# Mutating a nanobody against a ChrR-like cupin

The target is a bacterial ChrR-like cupin domain-containing protein: MHPEIIAQEGYTAVSVDESPVRELFPGIRVRPLWTGTTGAHANVLEMDPGTSWPHRDVHEPGPEEVYVVAGTFNDGARDYPAGTFLHAPAGSWHVPSTTTGCTLFVFYPEG

The starting binder is a 124-residue nanobody: EVQLVESGGGVVQPGGSLRLSCAASGFILSTYNSYWYRQAAGIERELIASIDVHGYIAYADSVKGRFTISRDNSENTMYLQMNSLRAEDTGLYYCVKLDRIRDSSGLIYPAVHWGQGTLVTVSS

Modelled complex:
Amino acid sequence: MHPEIIAQEGYTAVSVDESPVRELFPGIRVRPLWTGTTGAHANVLEMDPGTSWPHRDVHEPGPEEVYVVAGTFNDGARDYPAGTFLHAPAGSWHVPSTTTGCTLFVFYPEG
Amino acid sequence: EVQLVESGGGVVQPGGSLRLSCAASGFILSTYNSYWYRQAAGIERELIASIDVHGYIAYADSVKGRFTISRDNSENTMYLQMNSLRAEDTGLYYCVKLDRIRDSSGLIYPAVHWGQGTLVTVSS
Repeated sequence: MHPEIIAQEGYTAVSVDESPVRELFPGIRVRPLWTGTTGAHANVLEMDPGTSWPHRDVHEPGPEEVYVVAGTFNDGARDYPAGTFLHAPAGSWHVPSTTTGCTLFVFYPEG
Repeated sequence: EVQLVESGGGVVQPGGSLRLSCAASGFILSTYNSYWYRQAAGIERELIASIDVHGYIAYADSVKGRFTISRDNSENTMYLQMNSLRAEDTGLYYCVKLDRIRDSSGLIYPAVHWGQGTLVTVSS
């Protein structure tokens, strides 16, 4: 047993169920999980079935890293099932959508 | 303080024109994805025009060919030129940006920031 692990400064655990929820677009919600001191941050994004991003999702100032937790994510070109990791470089864009609904973990290492 | 202030709304006859302005303060407008939305009575807000951080412009089919979004970076102002107006264009028009906010608990996440709206009425 190592209780010193959770006493480390900045060591954080968050349940998605206990995170605040905010509607970003109709049927699309963000659940903020964590933000680092340099502006790196992580969210869970929930998209209801049949929803889409209303415009281009442009990745600035840095890249976006996406893991498909559940359902099927479409980036505007291709379907990705749960278990898929995507790295979207800074300056790239996609148009997120889903037929089935999906849950995404999204990380912004550079803000 | 971050503000988006719409102006230029009014009453116009079908076939007429209006130019809406969205003056931004507290931030540099060109560094954000920016949008025009509208809302008719009893209907959900509709995205009608967008300009992203790369300058890419898109329109809803309902306004394509009639409306033009533009941005003047020296005035920190976004515009919507509305031509060939129709009765169904009547509504409250909002300028909107996709923001990255930091809340009181220190968490960063995306959020949509809305202006207060300017009313456009198209009637004969």

Residues are numbered sequentially along each chain, not by an antibody scheme. All structures and binding changes here are computed, and none is confirmed by measurement.

The site has two parts. The binder's CDR3 loop lies across target strands carrying Arg22, Leu24, Phe25, Val30, Pro32 and Trp34, a largely hydrophobic surface. Its CDR1 and CDR2 loops meet a more polar stretch around target His55, Arg56 and Glu60.

Each candidate is made from, and compared with, the best design so far, called the parent.

## Tyr109Val + Pro110Ser

In CDR3, Tyr109 hydrogen-bonds to target Arg22 and rests on target Val30 and Pro32, while Pro110 touches target Leu24 and Val30. Of parent and candidate, the better predicted binder is the parent.

Val109 keeps the packing but not the hydrogen bond, and Ser110 reaches only target Leu24. Binder Asp103 also loses its salt bridge to target Arg22, so a looser hold on that arginine may contribute.

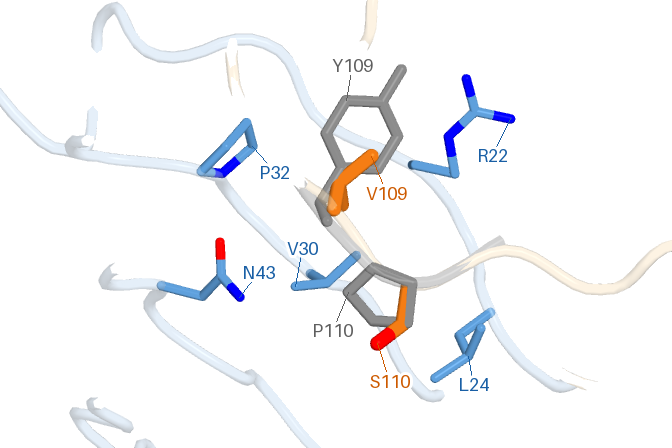
Tyr109Val + Pro110Ser near target Arg22, Leu24, Val30 and Pro32, with old side chains gray, new ones orange and target residues blue. Throughout, dashed lines are the polar contacts of just the one model drawn; a bond that most other predictions lack is treated as absent in the text.

## Ser30Arg + His54Gln

Ser30 in CDR1 has no steady partner. His54 in CDR2 hydrogen-bonds to target Glu60 and touches target Val58 and Gly91. These mutations are predicted to leave binding about unchanged, and the parent stays.

Gln54 bonds instead to the target's Arg56 and Gly91 backbone, plausibly an even trade. Arg30 finds no lasting contact.

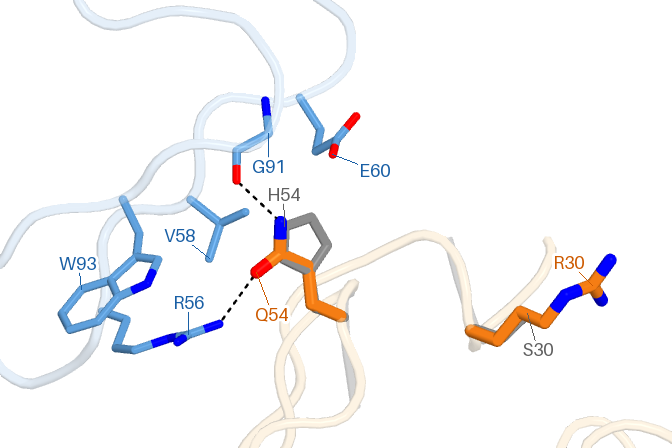
Ser30Arg + His54Gln with target Arg56, Val58, Glu60 and Gly91.

## Ser50Thr + Leu98Val + Leu107Ala + Tyr109Met

Binder Ser50 and Leu98 only graze the target, Leu107 lies on target Pro32 and Trp34, and Tyr109 holds target Arg22. Here's the prediction for this candidate: it binds far worse.

No reliable pose emerges. Shortening Leu107 may remove useful hydrophobic packing, but the four effects cannot be separated.

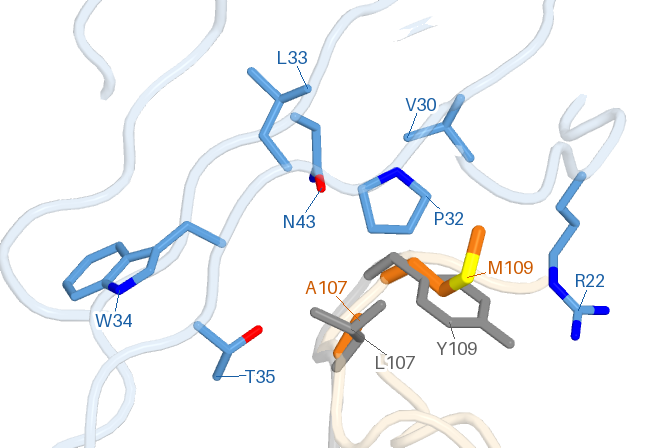
Leu107Ala + Tyr109Met near target Arg22, Pro32 and Trp34.

## Ser50Ile + Pro110Ser

Ser50 in CDR2 brushes target His55, and Pro110 sits on target Leu24 and Val30. The pair greatly weakens predicted binding.

The binder cannot be placed with confidence. One possibility is that branched isoleucine needs more room than position 50 offers.

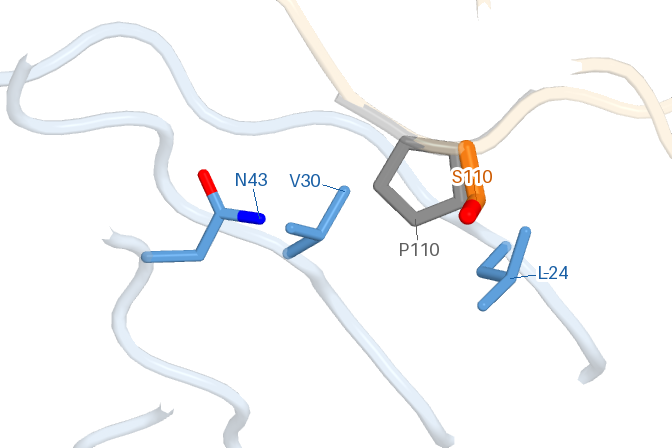
Pro110Ser beside target Leu24 and Val30.

## Tyr35Gly + Pro110Asp

Tyr35 in CDR1 packs against and hydrogen-bonds to target His55, while Pro110 covers the hydrophobic strands. These mutations seem to diminish computed affinity sharply.

The new contacts are uncertain. Glycine removes an entire side chain and aspartate brings charge to a greasy surface, and either could be costly here.

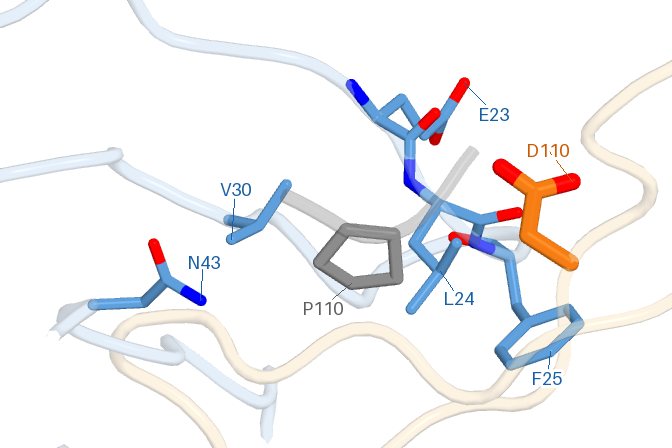
Pro110Asp laid onto the parent's pose, near target Leu24, Phe25 and Val30.

## Ser50Gln + Val53Asn + Tyr56Gln + Tyr109Glu

In CDR2, Ser50 skims target His55, Val53 touches target Val58 and Glu60, and Tyr56 leans on target Arg56. Tyr109 lies over the strands. With these mutations, the binder is expected to grip far more loosely.

There is no trustworthy pose to inspect, but making three packing residues more polar at once probably sacrifices buried surface.

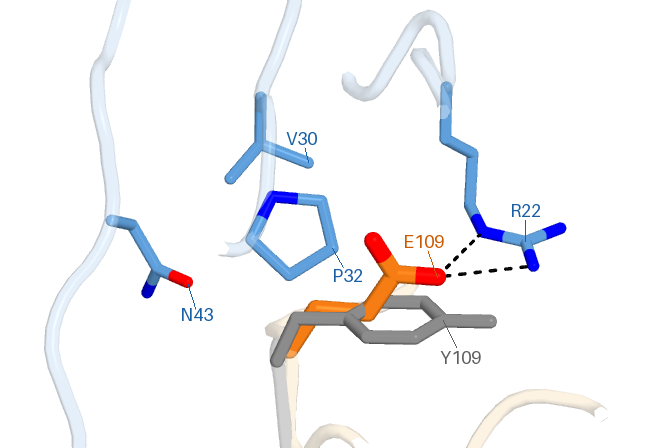
Tyr109Glu beside target Arg22, Val30 and Pro32.

## Ser30Arg + Val53Pro + His54Gln + Ala58Glu

Binder Ser30 and Ala58 have no steady partners, while Val53 and His54 both meet target Val58 and Glu60. Of the two designs, the better predicted binder is the candidate, which becomes the parent.

Arg30 reaches target Pro61, Glu58 touches target His55, and Pro53 stays on target Val58. Gln54 again bonds to target Arg56 and Gly91. Binder Tyr32 and Asn33 gain hydrogen bonds to the target backbone at Glu60 and Arg56, though Tyr35 loses its bond to target His55.

Ser30Arg + His54Gln was neutral by itself, so Pro53, Glu58 or their combination with that pair may help seat the loops.

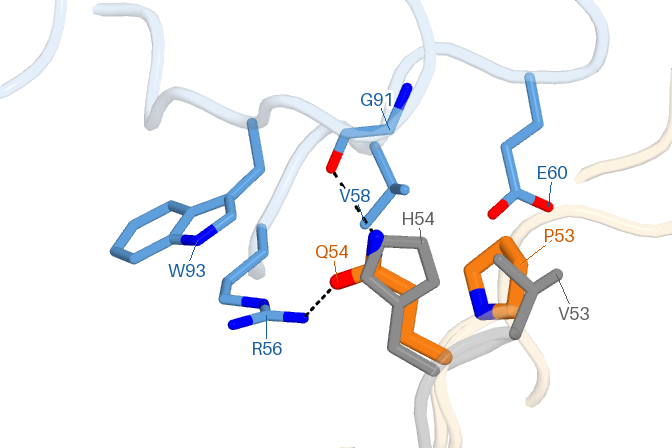
Val53Pro + His54Gln near target Arg56, Val58, Glu60 and Gly91.

## Tyr35Trp + Ile108His

Tyr35 now rests on target Pro54. Ile108 in CDR3 touches target Thr35, Gly39 and His41, and its backbone hydrogen-bonds to that threonine. Against the parent, predicted binding is about the same, so neither mutation is kept.

Trp35 reaches target Phe25 and His55, while binder Tyr56 and Glu58 lose touch with that histidine. His108 preserves the backbone bond, which may explain why it is tolerated.

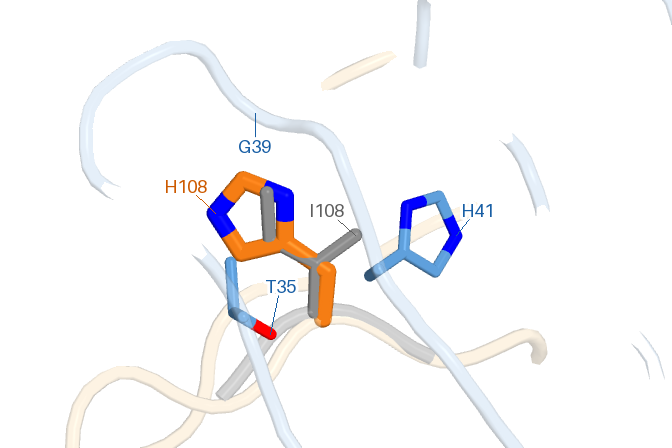
Ile108His beside target Thr35, Gly39 and His41.

## Tyr35Thr + Tyr109Val

Tyr35 touches target Pro54, while Tyr109 bonds to target Arg22 and lies against target Pro32. The computed verdict on this candidate: it binds better, and both mutations carry forward.

Thr35 only grazes target His55, and Val109 keeps target Pro32. Binder Asn33, Leu98 and Leu107 gain packing on target His55, Phe25 and Thr35 respectively, although some hydrogen bonds disappear. Smaller side chains may let their neighbors settle closer, but neither mutation can take the credit alone.

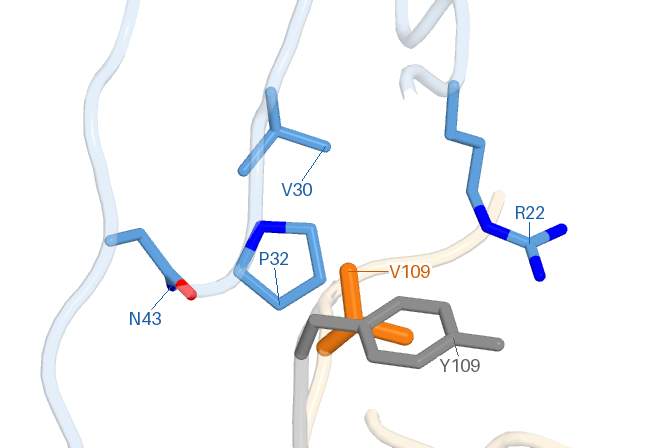
Tyr109Val near target Arg22, Val30 and Pro32.

## Ser34Glu + Pro110Ser

Ser34 in CDR1 makes no steady contact, and Pro110 touches target Leu24 and Val30. The pair strengthens predicted binding, giving a new parent.

Glu34 has no steady partner either, and Ser110 keeps only target Leu24. Binder Asn33 regains a bond to the target Arg56 backbone, but the contacts do not fully explain the gain. Val109 and Ser110 together hurt the starting design, so their surroundings appear to matter.

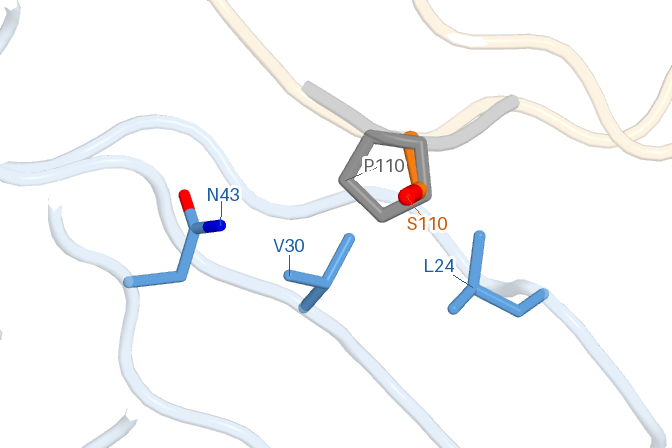
Pro110Ser with target Leu24, Val30 and Asn43.

## Asn33Thr + Gln54Tyr + Ile108His + Val112Lys

Binder Asn33 and Gln54 supply hydrogen bonds around target Arg56, Ile108 sits on target Thr35, and Val112 covers target Leu24 and Phe25. This set appears to cut modelled affinity severely.

No dependable pose results. His108 was tolerated earlier, which points toward disrupted hydrogen bonds or lysine's charge on a hydrophobic patch.

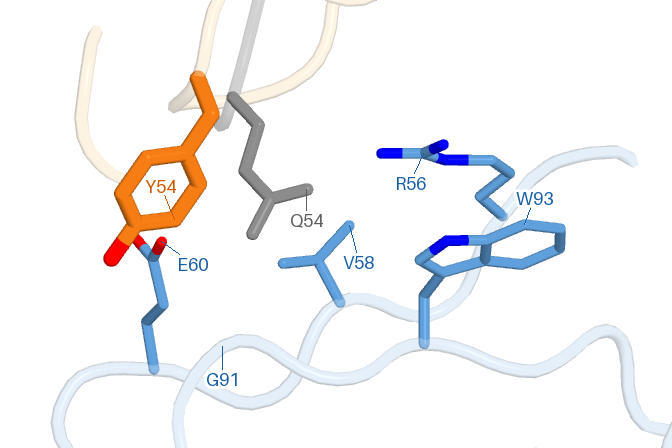
Gln54Tyr laid onto the parent's pose, near target Arg56, Val58 and Gly91.

## Tyr32Leu + Asn33Ser

In CDR1, Tyr32 bonds to the target Glu60 backbone, and Asn33 to the target's His55 and Arg56 backbone. Once mutated, the binder is expected to grip about as tightly, and the parent stays.

Leu32 loses contact and Arg30 loses a salt bridge to target Glu60. Ser33 keeps the bond to target His55, which may help cushion those losses.

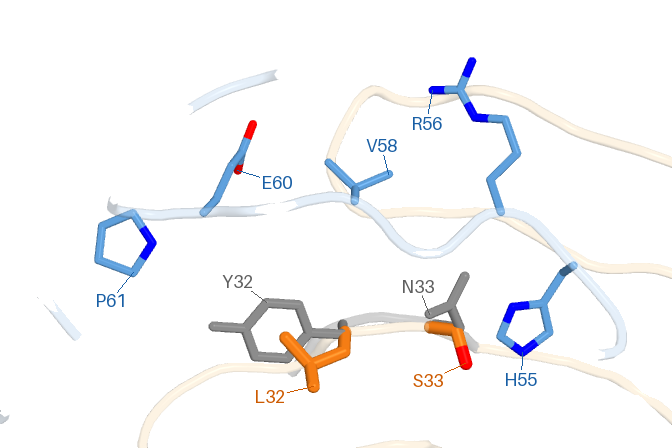
Tyr32Leu + Asn33Ser beside target His55, Arg56 and Glu60.

## Arg30Ser + Asn33Asp + Val109Tyr + Val112Thr

Arg30 pairs with target Glu60, Asn33 holds target His55, and both valines lie on the strands. Between parent and candidate, the prediction favors the parent by a wide margin.

The pose shifts. Tyr109 bonds to target Arg22, but Ser30, Asp33 and Thr112 have no steady contacts, suggesting that both parts of the interface suffer.

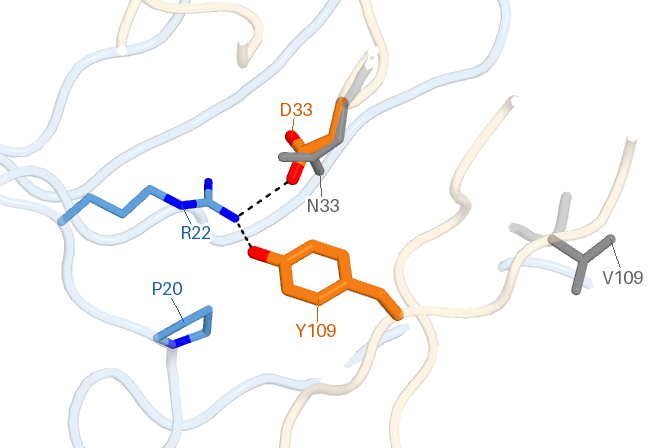
Val109Tyr + Asn33Asp with target Pro20 and Arg22, the old binder laid onto the new pose.

## Pro53Val + Glu58Ala

Pro53 touches target Val58, while Glu58 now barely reaches target His55. Restoring the starting residues is predicted to leave an equally good binder, so the parent is retained.

Val53 covers the same target valine. Gln54 gains a bond to target Glu60 as Arg30 loses its salt bridge there. Whatever Pro53 and Glu58 contributed earlier, they seem dispensable now.

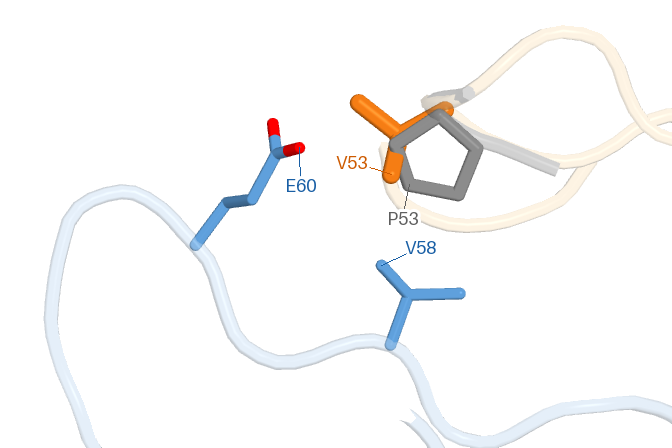
Pro53Val beside target Val58 and Glu60.

## Ile108Leu + Ser110Asp

Ile108 sits against target Thr35, Gly39 and His41, and Ser110 against target Leu24. Here's how the prediction falls: binding is about the same, and the parent stays.

Leu108 reproduces isoleucine's contacts, backbone bond included. Asp110 only skims the surface, perhaps keeping its charge in water.

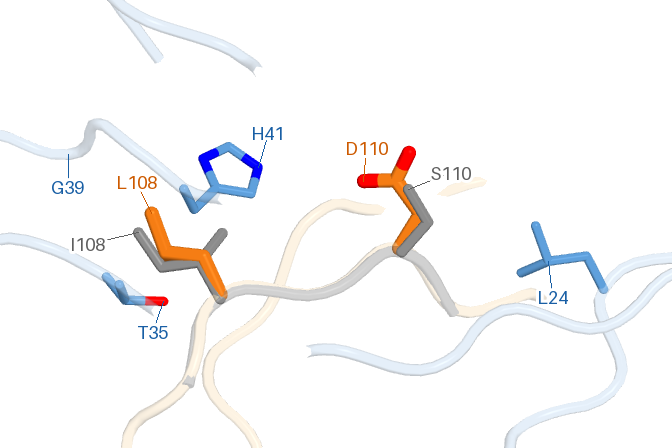
Ile108Leu + Ser110Asp near target Leu24, Thr35, Gly39 and His41.

## Tyr32Leu + Asn33Gly + Thr35Tyr + Asp99Thr

Tyr32 holds target Glu60, Asn33 bonds to target His55 and Arg56, Thr35 grazes that histidine, and Asp99 in CDR3 has no steady partner. Together the mutations weaken predicted binding.

Tyr35 bonds to target His55, but Gly33 loses contact and Arg30's salt bridge goes. Since Leu32 was tolerated alongside Ser33, the other three mutations are likelier causes.

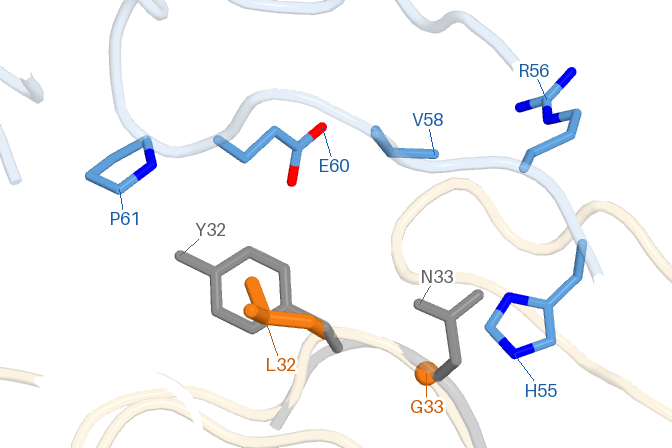
Tyr32Leu + Asn33Gly near target His55, Arg56 and Glu60.

## Arg30Ser + Asn33Ser + Ser110Pro + Val112Thr

Arg30 and Asn33 engage the target's polar stretch, Ser110 touches target Leu24, and Val112 covers target Leu24 and Phe25. The combination seems to lower computed affinity greatly.

Pro110 regains target Val30, and Thr112 keeps its packing while bonding to the target backbone at Glu23 and Leu24. However, binder positions 30 and 32 both let go of target Glu60. That loss, or the cost of burying threonine's hydroxyl, may outweigh the additions.

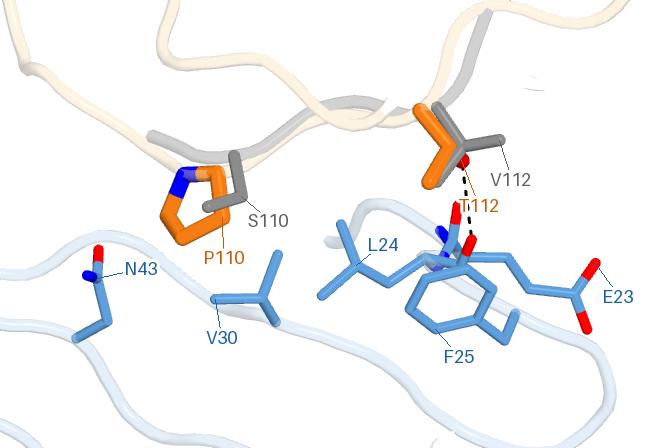
Ser110Pro + Val112Thr with target Glu23, Leu24, Phe25 and Val30.

## Val109Tyr + Val112Thr

Val109 lies on target Arg22, Val30 and Pro32, and Val112 on target Leu24 and Phe25. With both replaced, the binder is expected to hold on far more loosely.

The pose is uncertain. Earlier parents accommodate Tyr109, so suspicion falls on polar Thr112, though tyrosine may also fit this parent poorly.

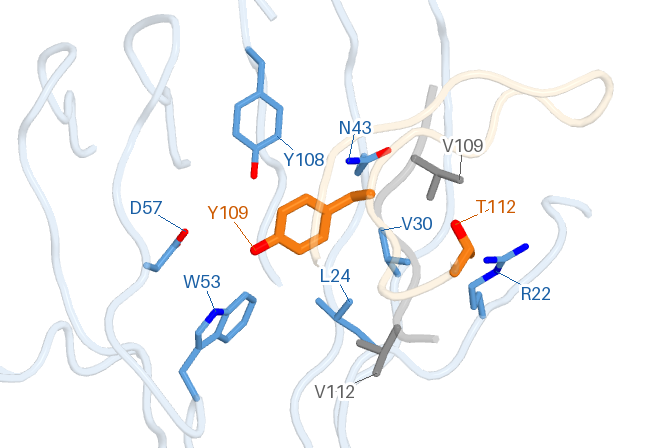
Val109Tyr + Val112Thr near target Arg22, Leu24 and Val30.

## The resulting design and what the target wants

The best design is the one from the Ser34Glu + Pro110Ser step: EVQLVESGGGVVQPGGSLRLSCAASGFILRTYNETWYRQAAGIERELIASIDPQGYIEYADSVKGRFTISRDNSENTMYLQMNSLRAEDTGLYYCVKLDRIRDSSGLIVSAVHWGQGTLVTVSS

It carries Ser30Arg + Ser34Glu + Tyr35Thr + Val53Pro + His54Gln + Ala58Glu + Tyr109Val + Pro110Ser. It is predicted to bind far better than the start, with a confidently modelled interface.

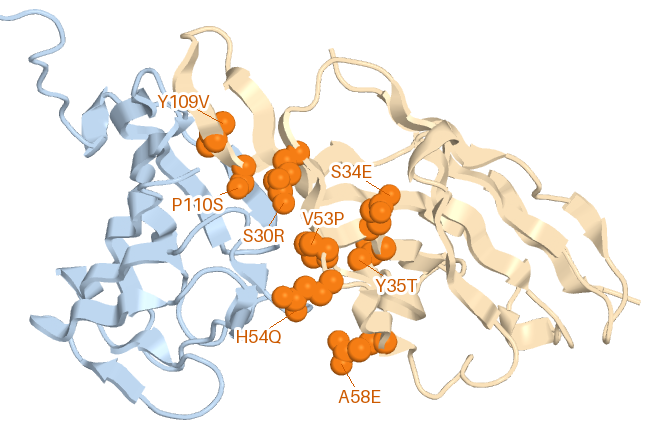
The final complex, target pale blue and binder pale orange, with side chains that differ from the start as orange spheres.

Over the strands, the predictions favor a mostly aliphatic CDR3: Leu107 on target Pro32 and Trp34, compact Val109 on target Arg22, Val30 and Pro32, and Val112 on target Leu24 and Phe25. Binder position 108 bonds to target Thr35 through its backbone and accepts several side chains, while position 110 can be small and polar in this setting.

Along the polar stretch, they favor complementary partners: Arg30 for target Glu60, a small hydrogen-bonding residue at 33 for target His55, and Asp52 and Gln54 for target Arg56. Proline or valine at binder position 53 covers target Val58, and threonine serves at 35 alongside Val109.

They disfavor polar or charged replacements for binder Val112, enlarging binder Ser50, and stripping several CDR1 contacts at once. Each warning comes from mutations made in groups, so none convicts a single substitution.